User: The target is a eukaryotic DUF2470 domain-containing protein.

Target sequence: MSDQQEAVKQRIMKHMNEDHADSLSAYLQHYHGLSTGEIKQAQLTDLSDEGMYITPDTAAGHSYLVKFTPPLQNLEGIRPRVIAMAKEAQEGIKG

Starting minibinder: SDEAIIRKMMKRARKMKRKLRKVRRELKRVRKKLKRKGGESERLDREIERLKERIRRMKERFMKRVMEEMKGVLSPASLEELEILIEWAL

Advisor: All structures and changes in binding described here are predictions, not measurements.

User: What do R31H and W88H do together?

Advisor: They bring a large predicted loss, so the starting design remains the current lead. Binder R31 in helix 1 hydrogen-bonds to the backbone of target K40 and rests against Q41, while W88 in helix 3 nestles among target I12, H15, M16, R79 and V82. The mutant cannot be placed reliably on the target. Histidine may be too small for either role, but the effects cannot be separated.

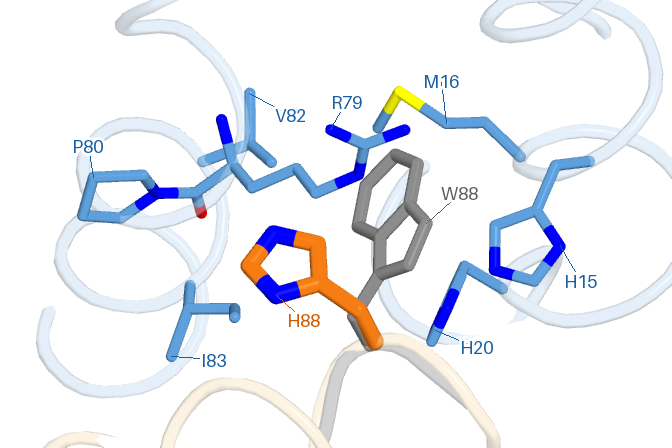
W88H, with the mutant overlaid on the earlier pose, near target H15, M16, H20, R79, V82 and I83 (old side chain gray, new orange, target blue). Dashes in these pictures mark polar contacts in a single prediction; a bond that most other predictions lack is treated as absent in the text.

User: What about I48M in helix 2?

Advisor: It is predicted to be harmless, with no real gain. I48 makes no lasting contact, whereas the flexible methionine reaches target K40. That touch appears to add little, and I48 stays.

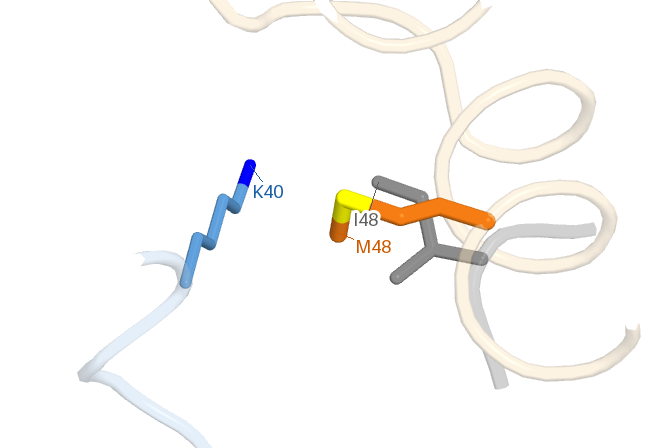
I48M beside target K40.

User: And A77S in helix 3?

Advisor: The calculation is indifferent to it. Neither alanine nor serine engages the target. Elsewhere, binder R31 loses its hydrogen bond to the target K40 backbone, at no evident cost. The edit is not kept.

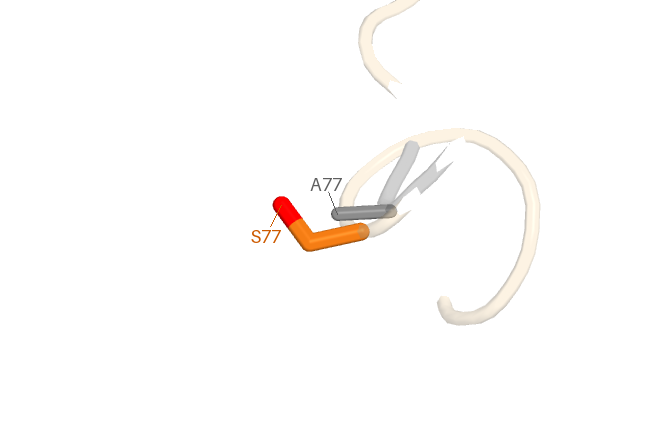
A77S, with no target residue close enough to draw.

User: How does L34Y fare?

Advisor: Predicted affinity hardly moves. L34 in helix 1 only grazes target K40; the larger tyrosine lies against it, and binder E49 gains a salt bridge to the same lysine. The added contacts bring no clear advantage, so the current lead stands.

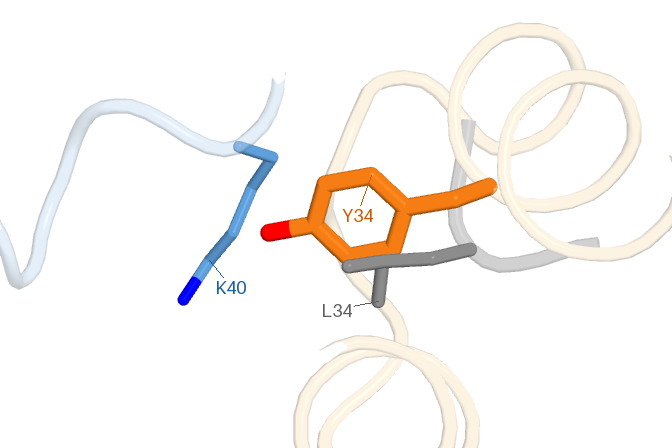
L34Y next to target K40.

User: What happens with R31F plus L85E?

Advisor: The pair is predicted to be helpful, and this mutant becomes the current lead. F31 gives up arginine's backbone hydrogen bond but lies across target K40, Q41 and D57. A flat ring plausibly suits the carbon-rich parts of these loop side chains. Position 85 in helix 3 stays clear of the target as either residue, and binder W88 loses touch with target I12. The contacts point toward F31, though this mutant alone cannot assign the credit.

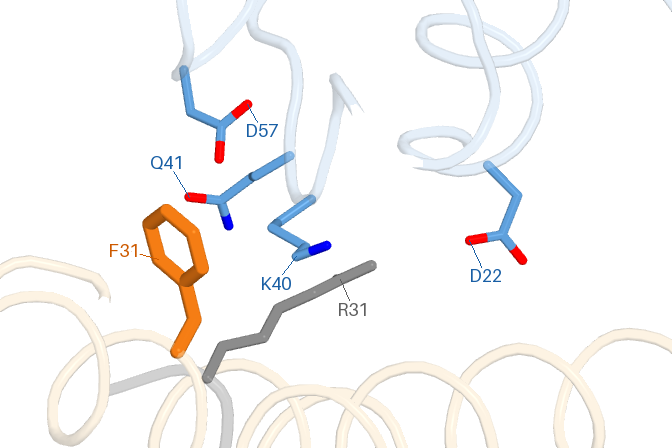
R31F with target D22, K40, Q41 and D57.

User: What if position 85 changes again, with E85S?

Advisor: That is neutral by the score, and E85 is retained. Serine hydrogen-bonds to target R79, which the glutamate does not engage in this design. Since the acid can go without penalty, F31 looks the likelier source of the preceding gain.

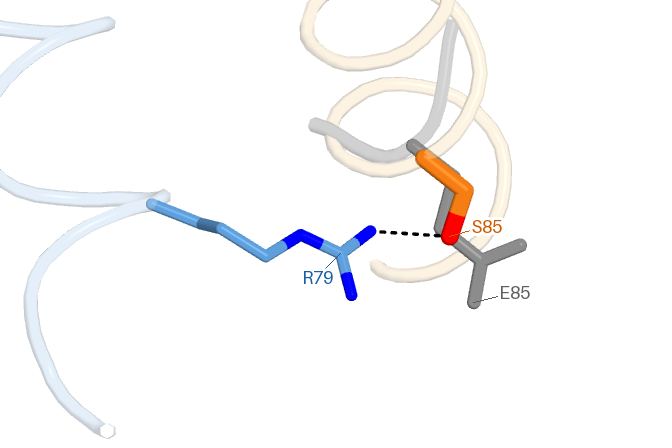
E85S near target R79.

User: And F31A?

Advisor: It is expected to reduce affinity. Alanine still meets target Q41 but cannot reach K40 or D57. This single edit isolates the ring and suggests that its broad coverage of the loops matters. F31 stays.

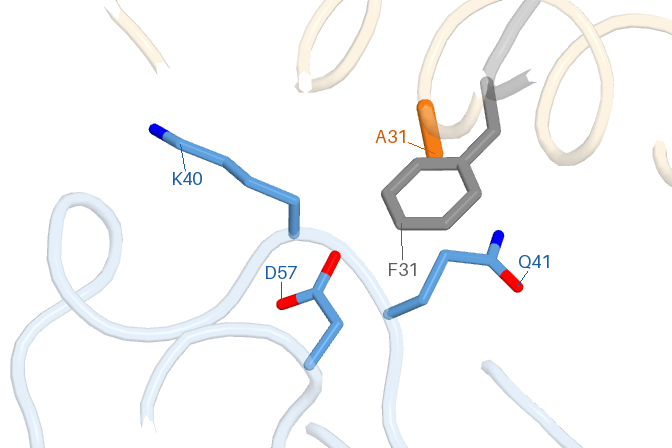
F31A facing target K40, Q41 and D57.

User: What comes of K37E with D45E?

Advisor: Predicted binding is about the same, and neither edit is adopted. Position 37 in helix 1 is away from the target with either charge. D45 in helix 2 forms a salt bridge with target K40; the longer glutamate keeps the touch but loses the bridge, which therefore seems dispensable.

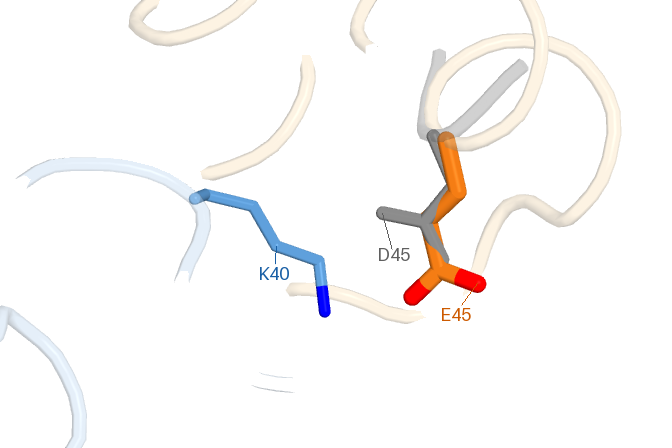
D45E alongside target K40.

User: How about I84E in helix 3?

Advisor: This is a predicted gain, and it joins the current lead. Isoleucine only brushes target I83, whereas glutamate forms a salt bridge with target R79. Binder E85 now pairs with R79 too, and binder K52 rests against target K40 and hydrogen-bonds to the I39 backbone. The likely benefit is that a complementary charge replaces an underused hydrophobic group, although the other new contacts may contribute.

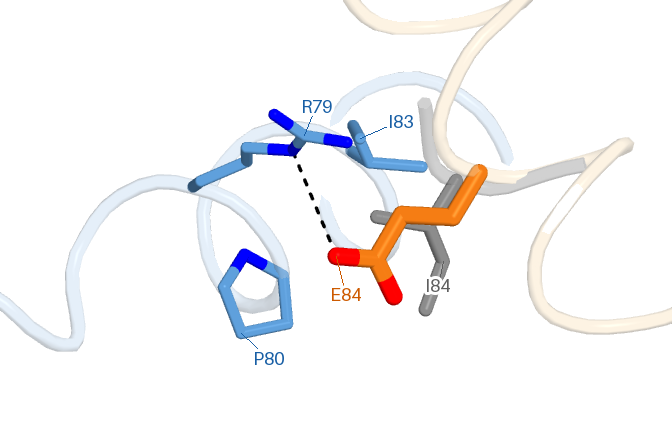
I84E with target R79, P80 and I83.

User: What do E84I and W88D do in combination?

Advisor: The calculation strongly disfavors them, and both are discarded. Restoring I84 removes its salt bridge to target R79, and binder E85 loses its own. D88 pairs with R79 and keeps the backbone hydrogen bonds to target H15 and H20, but gives up tryptophan's nonpolar contact with H15, M16 and V82. Farther away, the binder's R21 parts from target D19, and its F31 from target D57. Undoing I84E probably explains some of the loss, and removing the large ring may deepen it.

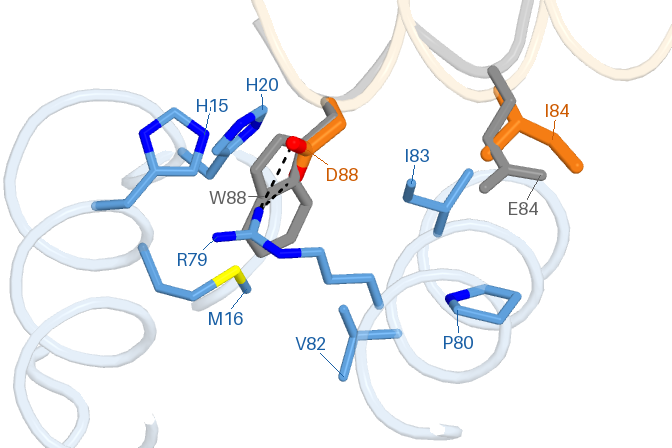
W88D and E84I around target H15, M16, H20, R79, V82 and I83.

User: And L34D together with E49Q?

Advisor: They are predicted to make little difference. D34 exchanges leucine's nonpolar contact with target K40 for a salt bridge, and the backbone of binder G39 also hydrogen-bonds to that lysine. Position 49 in helix 2 skims target T36 either way. Position 34 seems to accept quite different chemistries, and the current lead is unchanged.

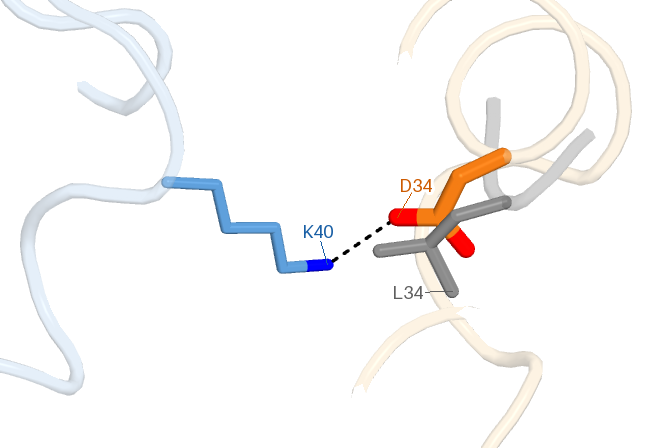
L34D beside target K40.

User: What about E49N alone?

Advisor: It is neither superior nor inferior by the score. The shorter, uncharged asparagine loses the faint contact with target T36, which apparently contributes little. E49 is left in place.

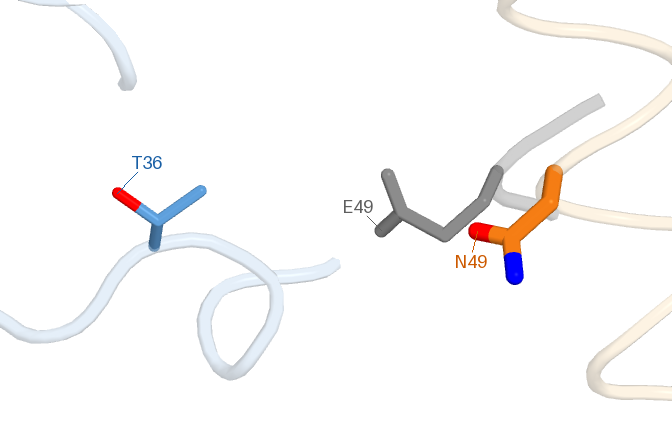
E49N near target T36.

User: How do K8A and F31Q turn out?

Advisor: Together they are predicted to be harmful and are not carried forward. Position 8 in helix 1 is off the interface before and after. Q31 retains only target Q41, losing K40 and D57, and binder K52 no longer leans on K40. The resemblance to F31A suggests that the missing ring is responsible.

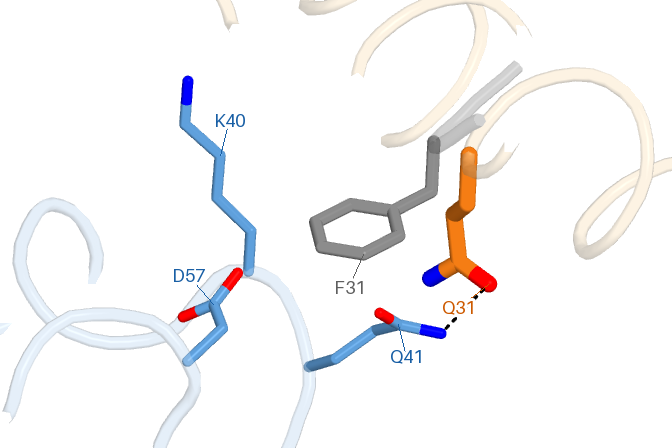
F31Q with target K40, Q41 and D57.

User: What does R24A do in helix 1?

Advisor: The predicted effect is negligible. R24 forms salt bridges with target D19 and D22 and hydrogen-bonds to the D19 backbone, all of which alanine loses. Binder K59 picks up a hydrogen bond to that backbone and may compensate. A well-connected residue is not necessarily essential, though R24 stays in the current lead.

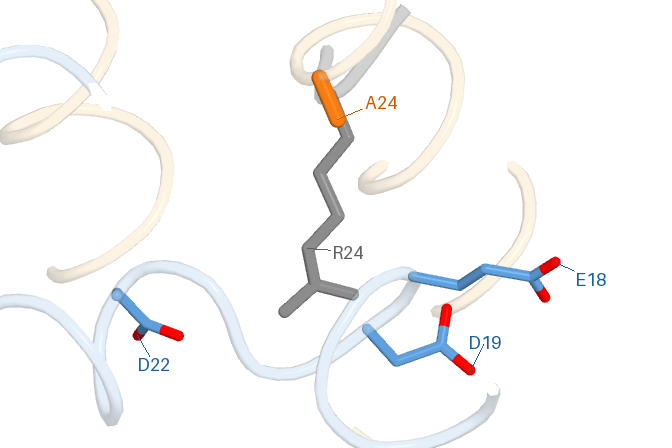
R24A opposite target E18, D19 and D22.

User: And E84Y?

Advisor: It is inferior by the score, so E84 is kept. Tyrosine settles against target P80 and I83 but forfeits the salt bridge with R79. Extra nonpolar contact apparently cannot replace the charge pair.

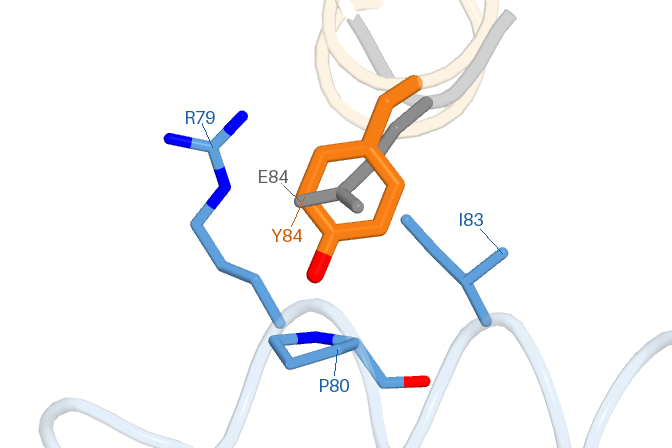
E84Y with target R79, P80 and I83.

User: What about E84H?

Advisor: Histidine is disfavored by the calculation and is set aside. It makes only glancing contact with target R79 and I83. Being mostly neutral, it offers the arginine no negative charge, which fits the idea that polarity alone is insufficient here.

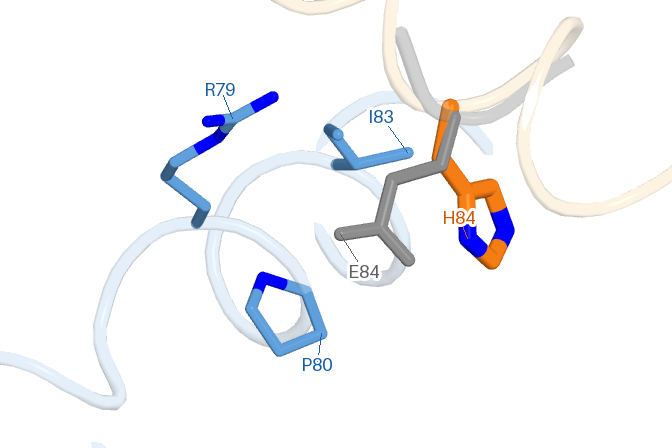
E84H near target R79, P80 and I83.

User: What follows from E83L plus L90Y?

Advisor: The pair is expected to reduce affinity sharply, and the current lead holds. Binder E83 in helix 3 forms a salt bridge with target K87, while leucine there makes no lasting contact. At the binder's C-terminal end, L90 and Y90 both just graze target D19 and H20. The lost bridge is the visible suspect, but neither edit is isolated, and the contacts do not fully explain so large a drop.

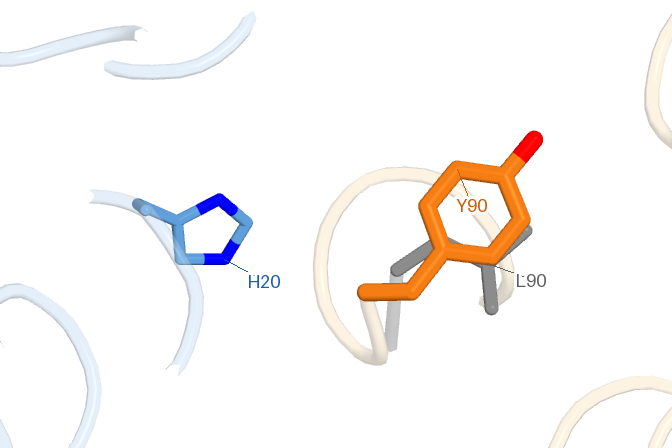
L90Y beside target H20.

User: How does L34M with E84K compare?

Advisor: It gives a predicted loss, and neither edit is retained. M34 lies against target K40 much as leucine does. K84 loses the salt bridge, brings a like charge near target R79 and only skims I83; binder W88 also slips away from target M16. Given the tolerance at position 34, the charge reversal is the more probable cause.

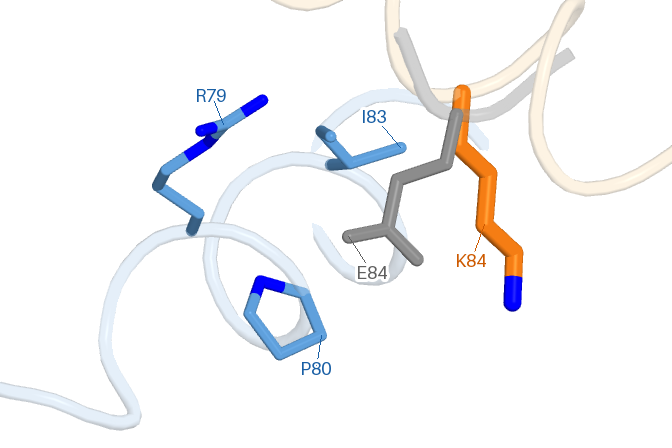
E84K with target R79, P80 and I83.

User: And E87L in helix 3?

Advisor: It is expected to enhance affinity and enters the current lead. Both glutamate and leucine at binder position 87 sit against target I83, so the partner does not change. Leucine presumably matches that hydrophobic side chain better and avoids the cost of partly burying a charge.

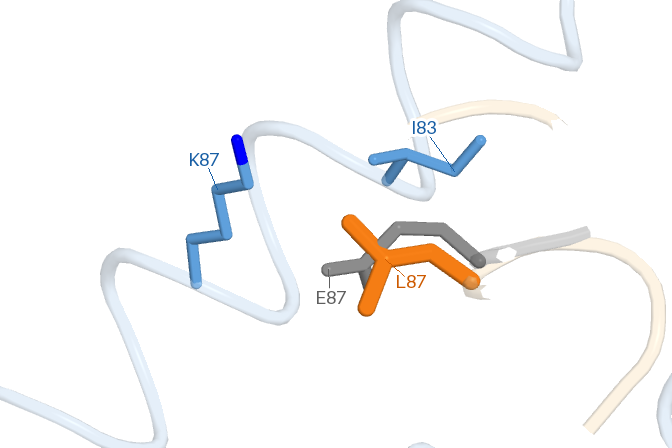
E87L near target I83 and K87.

User: Which design is best overall?

Advisor: The one carrying R31F, I84E, L85E and E87L, which is far superior to the start by the score and has a confidently predicted interface.

Final sequence: SDEAIIRKMMKRARKMKRKLRKVRRELKRVFKKLKRKGGESERLDREIERLKERIRRMKERFMKRVMEEMKGVLSPASLEELEEEILWAL

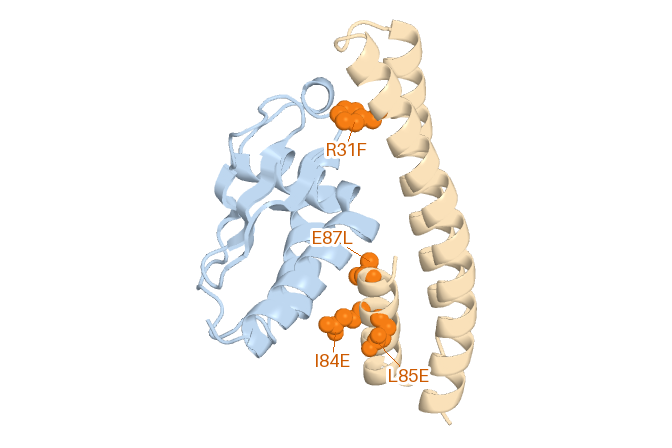
The whole final complex, with the target pale blue, the binder pale orange and the side chains that differ from the start as orange spheres.

User: What does this target want from a binder?

Advisor: The predictions favor an aromatic ring at binder position 31, spread over target K40, Q41 and D57; alanine and glutamine cover less. In helix 3 they favor glutamate at 84, paired with target R79, and leucine at 87, against target I83. Isoleucine, tyrosine, histidine and lysine at 84 all appear in designs with weaker predicted binding.

They also support keeping W88, whose ring meets target H15, M16, R79, V82 and I83, and E83, which pairs with target K87. That evidence is less direct, because each is replaced only alongside another edit.

Binder K17, R21, R24 and K59 complement the target's acidic E18, D19 and D22, although R24 can go with little predicted cost. Positions 34, 45, 48 and 49 look tolerant, and adding contacts to target K40 from them brings no clear computed gain. On this evidence, avoid shrinking the rings at 31 and 88, removing the acids at 83 and 84, or placing a charge at 87 against the target's isoleucine.